The surface covered by this nanobody lay on the ribonuclease P protein component from Actinomycetes, and was formed mainly by two helical stretches, an adjoining loop and the C-terminal tail of the chain. Structures and effects on binding alike came from computational prediction, and none was measured.

The target sequence was: MLSAAHRLRDGATFREAIRRGRRAGRQTLVVHLLVGEPVASQPARVGFVVSRAVGNAVIRNQVKRRLRHLAREHVSSLPGSAVLVVRALPPAANASAAELARDLERCLLRVGAEVTG

The starting binder sequence was: QLQLVESGGGLVQAGGSLRLSCTASGFTPAMGWFRQGPGKEREFVASIRVLAGNIYYADSVKGRFTISRDNAKNTLYLQMNSLKSEDTAVYYCAANKHSRGKRLTSVGEVDYWGKGTRVTVSS

Here is the predicted structure of the unmutated complex.
């Protein structure tokens, strides 16, 4: 379970991460990562989008729970000012836990900072 | 088990340049370079937080070495310019398993090591 300090609850911050964040997608999900200014330390926050296209309410709640569990394993990898949004795609409804985990890790790898010297 | 594969080492004259590469087999929160010179302990050179992009350099290399990353290839680079004889060492790629706010700037923070690539700087 993600702790309350790591849960994204603010709609404006949610939309900003989707608009401005680095984006990567795989078969089961899309990730948006927005890294804020490092002026003040604050906990990283994670939000989830599971639309009606993924399935009925039971299916959507199951997918959201599985993504929360997987994201908990990565919250310590996020900088303190970061906002991570994980959006489930329709294939997530029938994906194995291993497929979801693999896709999440591949997305996180792709949204890592592009650094040229 | 994360695998790290370094390449690019070799012999170079002082004042010259060399570029090291390290490819990781999977996600890691931070990657970096450490080195071990003859008769010395392994020491920090440079690191990057993969998601945030924060970069850290040892004072001895700042301004001469530049770290960069190719996200698609999951590859970390170290561009080494203005090389000195003191830079002669085996260079190790390093990574951690869990971030926990770590910068990957000390040996104790490293969970995975590459096998190393030798850099020799001749006078």

Residues were numbered sequentially along each chain, without an antibody numbering scheme. Each variant was made from the best design so far and compared with it.

The first change, Pro29Lys, replaced a binder proline that rested against target Ser77. The variant ranked better, and the change was carried forward. Lys29 formed a hydrogen bond to the backbone of target Glu73, while binder Ser99 lost its contacts with target Ser76 and Ser77. The gain may have reflected the reach of lysine and its ability to donate a hydrogen bond, which proline lacks.

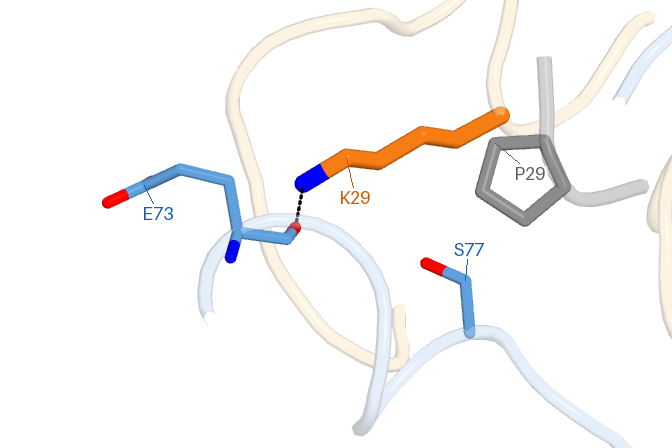
Pro29Lys beside target Glu73 and Ser77, with the old side chain in gray, the new one in orange and target residues in blue. Each close-up shows one of several predicted models, with close polar atoms joined by dashes; some don't hold up in repeat predictions, and the text doesn't count them.

Lys97Arg altered a residue that only grazed target Glu105. The change was predicted to be harmless but offered no advantage, and it was not kept. Arg97 formed a salt bridge with Glu105, whose benefit may have been offset by the cost of removing water from the charged groups.

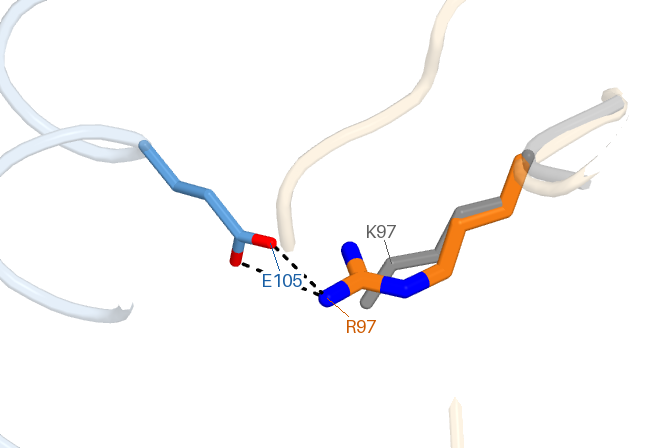
Lys97Arg beside target Glu105.

Lys29Asn exchanged the lysine bonded to the backbone of target Glu73 for a shorter, neutral residue. This variant ranked worse, so lysine stayed. Asn29 bonded to target Ser77 instead. Elsewhere, binder Tyr57 and Asn71 gained contacts with target Gly117 and Leu109, respectively, but the backbone hydrogen bond between binder Arg69 and target Val115 disappeared. The shorter side chain may have let the binder settle less favorably against the tail.

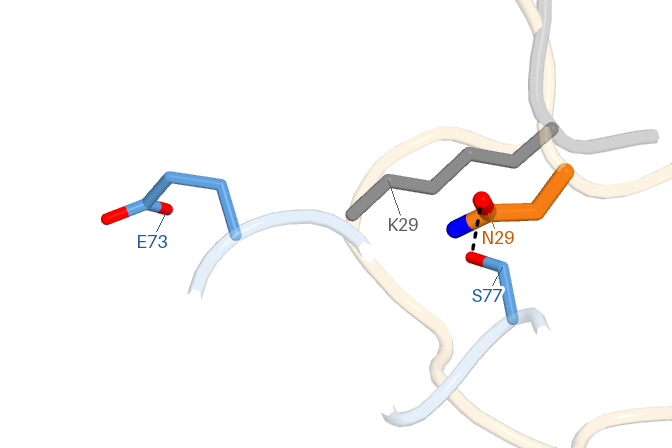
Lys29Asn with target Glu73 and Ser77.

Arg49Glu reversed the charge of a residue that donated a hydrogen bond to the backbone of target Ser76. The ranking was essentially unchanged, and Arg49 was retained. Glu49 made no consistent target contact, and the bond from binder Lys29 to target Glu73 was also lost, while binder Val50 gained a backbone hydrogen bond with target Ala113. These polar contacts therefore seemed replaceable, and the bond to Glu73 was perhaps not the whole benefit of Lys29.

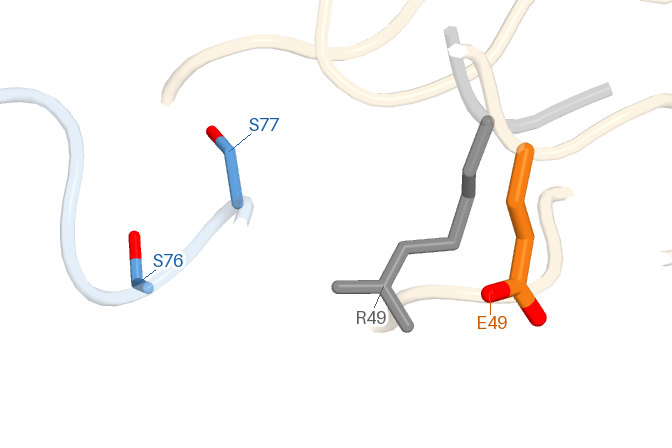
Arg49Glu with target Ser76 and Ser77.

Gly53Tyr placed an aromatic ring where glycine had lightly brushed target Ala113 and Val115. The change was predicted to be very harmful and was discarded. No reliable arrangement of the complex emerged. Glycine fits tight spaces and allows unusual backbone angles, and either property could have mattered in this binder loop.

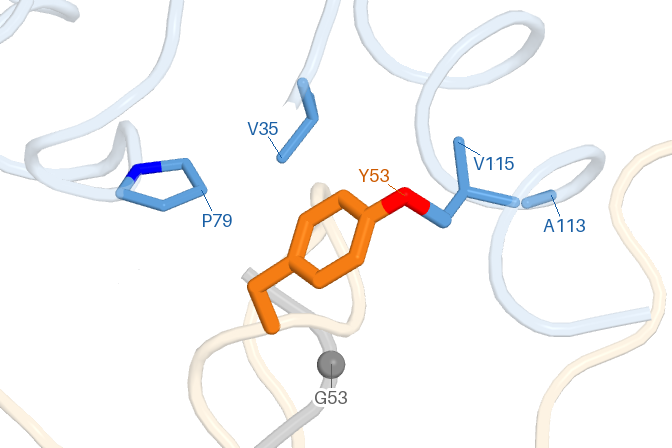
Gly53Tyr among target Val35, Pro79, Ala113 and Val115.

In Arg100Tyr, the arginine being replaced had no persistent target contact in the best design so far. The variant ranked far worse and was set aside. Its position on the target was uncertain, and the contacts did not explain the loss.

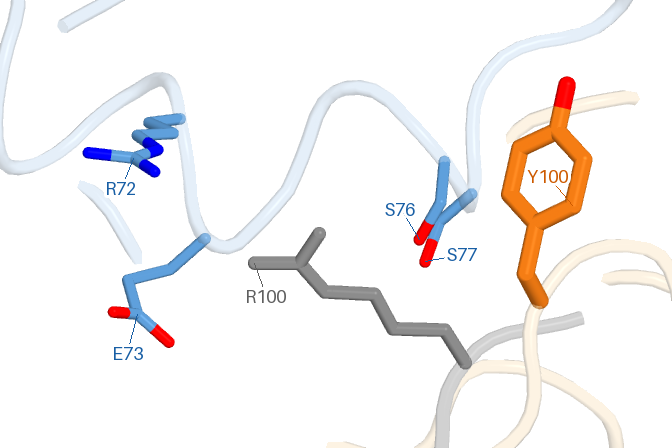
Arg100Tyr near target Arg72, Glu73, Ser76 and Ser77.

Phe27Ser removed a ring that lay against target His74, Glu105 and Leu109. This was expected to reduce affinity greatly, and Phe27 was kept. The variant could not be placed with confidence. Phenylalanine had spanned both helical stretches, and a small polar serine probably could not supply the same broad nonpolar surface.

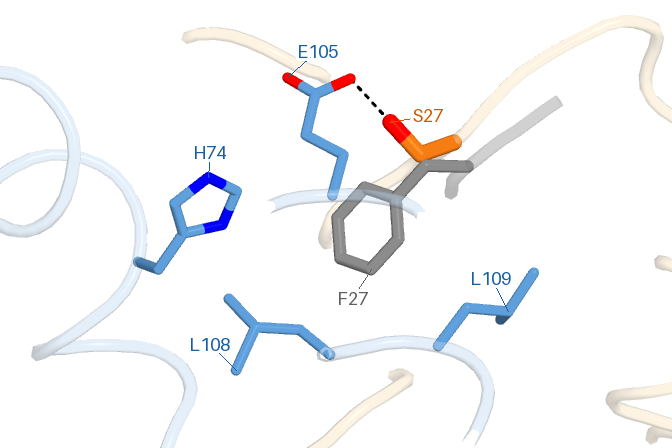
Phe27Ser with target His74, Glu105, Leu108 and Leu109.

Leu51Gln changed a residue that nestled against target Ser77 and Leu108 and shared a backbone hydrogen bond with target Ala113. The variant ranked far worse and was dropped. No dependable binding mode was found. Glutamine could in principle keep the backbone bond, so the likelier difficulty was burying its polar amide beside Leu108.

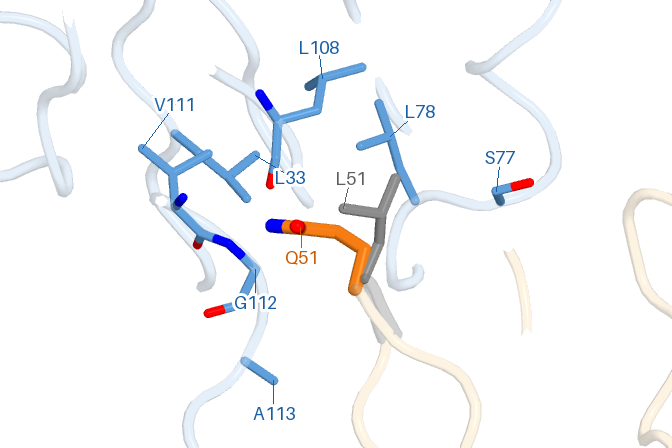
Leu51Gln laid onto the earlier design's pose, with target residues including Ser77, Leu78, Leu108 and Ala113.

Leu51Glu put a negative charge in place of the same leucine, next to target Ser77, Leu108 and Ala113. A large loss of affinity was predicted, and leucine remained. The bound arrangement was again unresolved. A carboxylate is even costlier to remove from water than an amide, which suggested the same need for a nonpolar side chain.

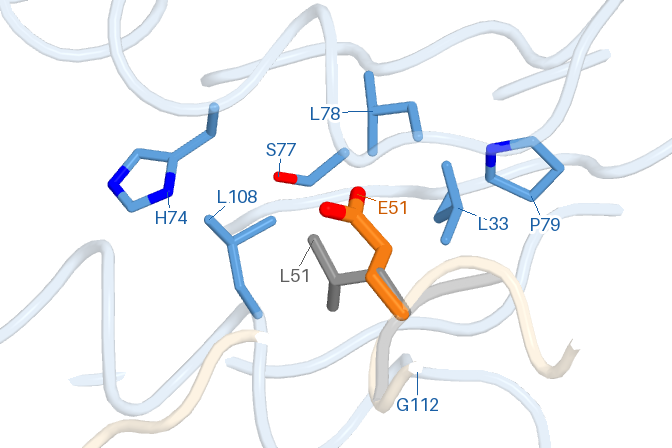
Leu51Glu laid onto the earlier design's pose, with target residues including Leu33, Ser77, Leu78 and Leu108.

Ala52Val enlarged a side chain that sat against target Pro79. It ranked far worse and was not adopted. The complex could not be modelled reliably, possibly because the space beside the proline ring admitted a methyl group but not a branched side chain.

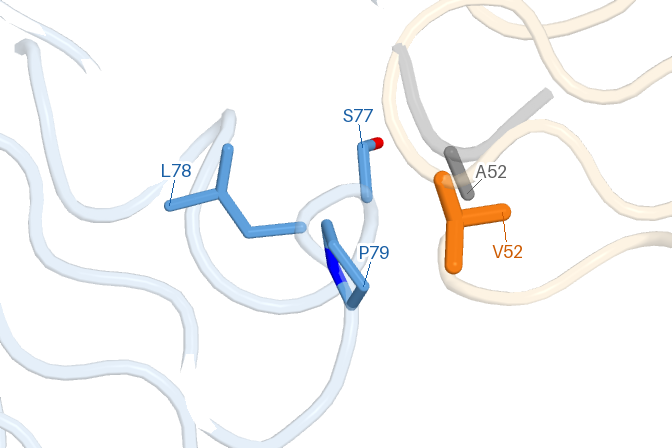
Ala52Val beside target Ser77, Leu78 and Pro79.

Ile55Thr substituted a smaller, more polar residue for an isoleucine in contact with target Val115. The change was predicted to be helpful and joined Lys29 in the best design so far. Thr55 only skimmed Val115, and no new contact accounted for the gain. Less bulk may have allowed the target's tail to lie more comfortably.

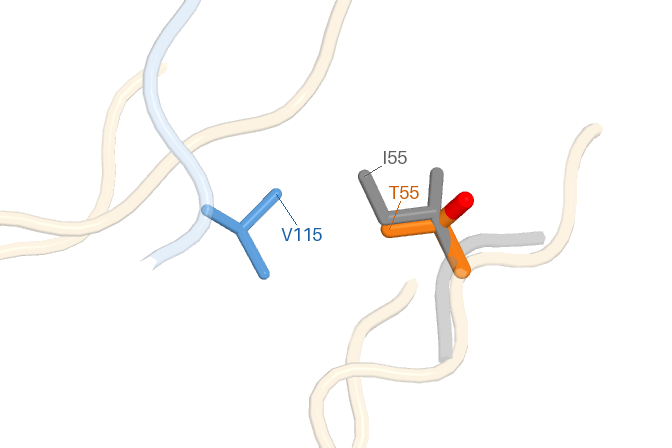
Ile55Thr beside target Val115.

Leu51Trp introduced a large aromatic residue at the leucine that still contacted target Ser77 and Leu108 and bonded to the backbone of Ala113. The variant ranked far worse and was rejected. It had no well-defined placement on the target. Taken with the glutamine and glutamate variants, this suggested that the site required the size and shape of leucine as well as its hydrophobicity.

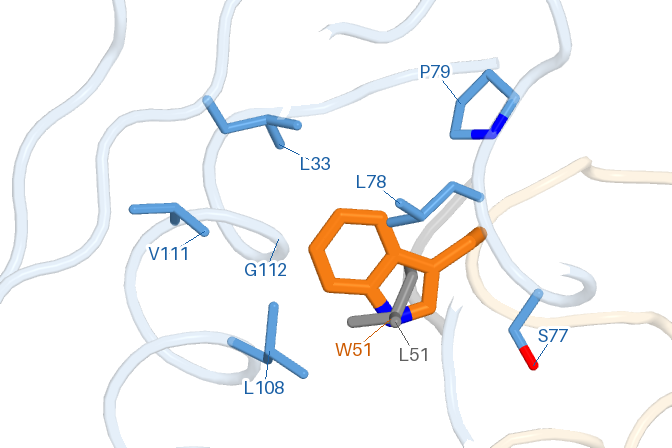
Leu51Trp among target residues including Leu33, Ser77, Leu78 and Leu108.

Arg100Tyr was then made in the design carrying Thr55, where the arginine made glancing contact with target Ser76. It was expected to reduce affinity, and Arg100 stayed. This time Tyr100 lay against target Glu73 and formed hydrogen bonds to both its side chain and its backbone. Those added contacts did not explain the result, although both tyrosine variants were consistent with an indirect role for arginine, perhaps through its charge or the shape of its loop.

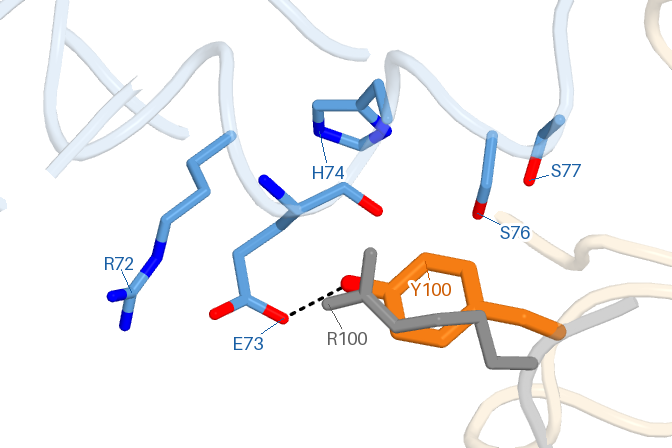
Arg100Tyr with target Arg72, Glu73, His74, Ser76 and Ser77.

Ile48Tyr replaced another binder isoleucine that leaned on target Val115. This change was predicted to be strongly harmful and was left out. Tyr48 still met Val115, but the surrounding interface shifted. Binder Leu51 and Asn71 lost their hydrogen bonds to the backbone of target Ala113, which paired with binder Val50 instead, and binder Ser68 parted from target Thr116. Binder Phe27 and Leu51 gained contacts with target Leu108 and Leu78, respectively. The larger ring had probably displaced the tail.

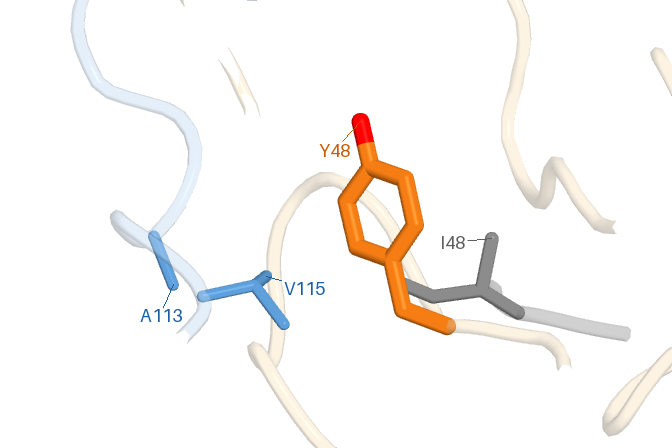
Ile48Tyr beside target Ala113 and Val115.

Gly53Ile added a branched aliphatic side chain at the glycine in faint contact with target Ala113 and Val115. The variant ranked far worse, leaving glycine in place. As with tyrosine, no trustworthy complex was obtained. That two such different residues fared alike pointed to a need for the small size or backbone freedom of glycine.

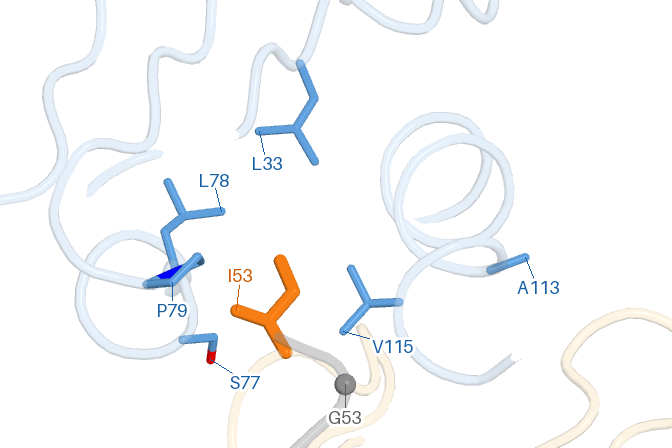
Gly53Ile among target residues including Pro79, Ala113 and Val115.

Ile48Val shortened by one carbon the isoleucine lying against target Val115. The change was expected to enhance affinity and was carried forward with Lys29 and Thr55. Val48 preserved the contact, so the contacts alone did not explain the gain. Valine ranked above isoleucine and tyrosine far below it, suggesting that a compact side chain supported the tail without crowding it.

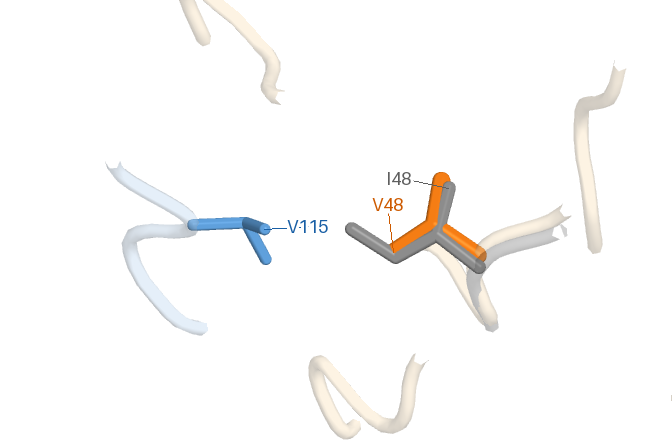
Ile48Val beside target Val115.

Ala52Pro put a cyclic residue in place of the alanine adjoining target Pro79. It ranked far worse and was not retained. The binding geometry was left uncertain. Proline restricts the backbone and, like valine, adds bulk close to it, so both variants fitted the idea of a tight space at this position.

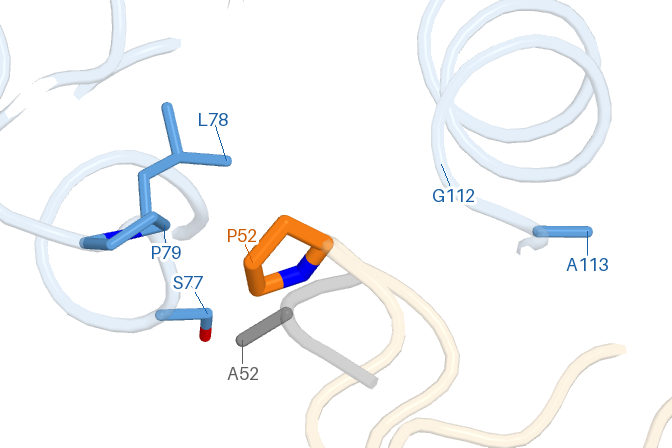
Ala52Pro with target Ser77, Leu78, Pro79, Gly112 and Ala113.

Thr55Leu placed a larger hydrophobic residue where threonine had only just reached target Val115. The variant ranked worse, and Thr55 was kept. Leu55 restored fuller contact with Val115. Since both leucine and isoleucine made this contact and ranked below threonine, the position appeared to prefer a smaller or more polar residue, though the variants did not separate these properties.

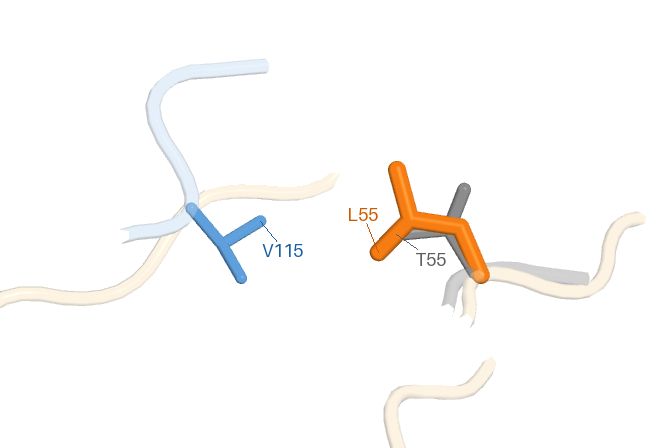
Thr55Leu beside target Val115.

The best design overall was Pro29Lys/Ile48Val/Ile55Thr, which ranked far better than the start and had a confidently predicted interface.

Its sequence was: QLQLVESGGGLVQAGGSLRLSCTASGFTKAMGWFRQGPGKEREFVASVRVLAGNTYYADSVKGRFTISRDNAKNTLYLQMNSLKSEDTAVYYCAANKHSRGKRLTSVGEVDYWGKGTRVTVSS

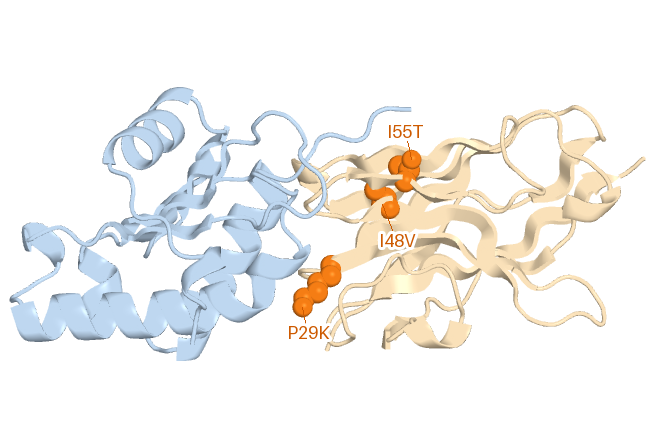
The whole final complex, with the target in pale blue, the binder in pale orange and the side chains that differ from the start as orange spheres.

For this target, the predictions favored a binder built around closely fitted nonpolar contacts. These came from an aromatic ring at binder position 27 across target His74, Glu105 and Leu109, a leucine at 51 against target Ser77 and Leu108, and an alanine at 52 beside target Pro79, followed by glycine at 53. Around target Val115 they favored modest side chains, with valine at binder position 48 and threonine at 55. The modelled tail was also held by hydrogen bonds from binder Leu51, Arg69 and Asn71 to the backbone of target Ala113, Val115 and Gly112, respectively, although positions 69 and 71 were never varied. Near the target helix bearing Glu73, the long basic residues Lys29 and Arg100 were preferred to the alternatives tried, whereas binder positions 49 and 97 each tolerated a substitution.

The predictions argued against a small polar residue at 27, polar or oversized residues at 51, added bulk at 48, 52 or 53, and larger aliphatic residues at 55. An additional salt bridge, hydrogen bond or hydrophobic contact did not by itself raise the ranking. What they favored was keeping Phe27 and the Leu51 to Gly53 segment intact while leaving room for the target's tail.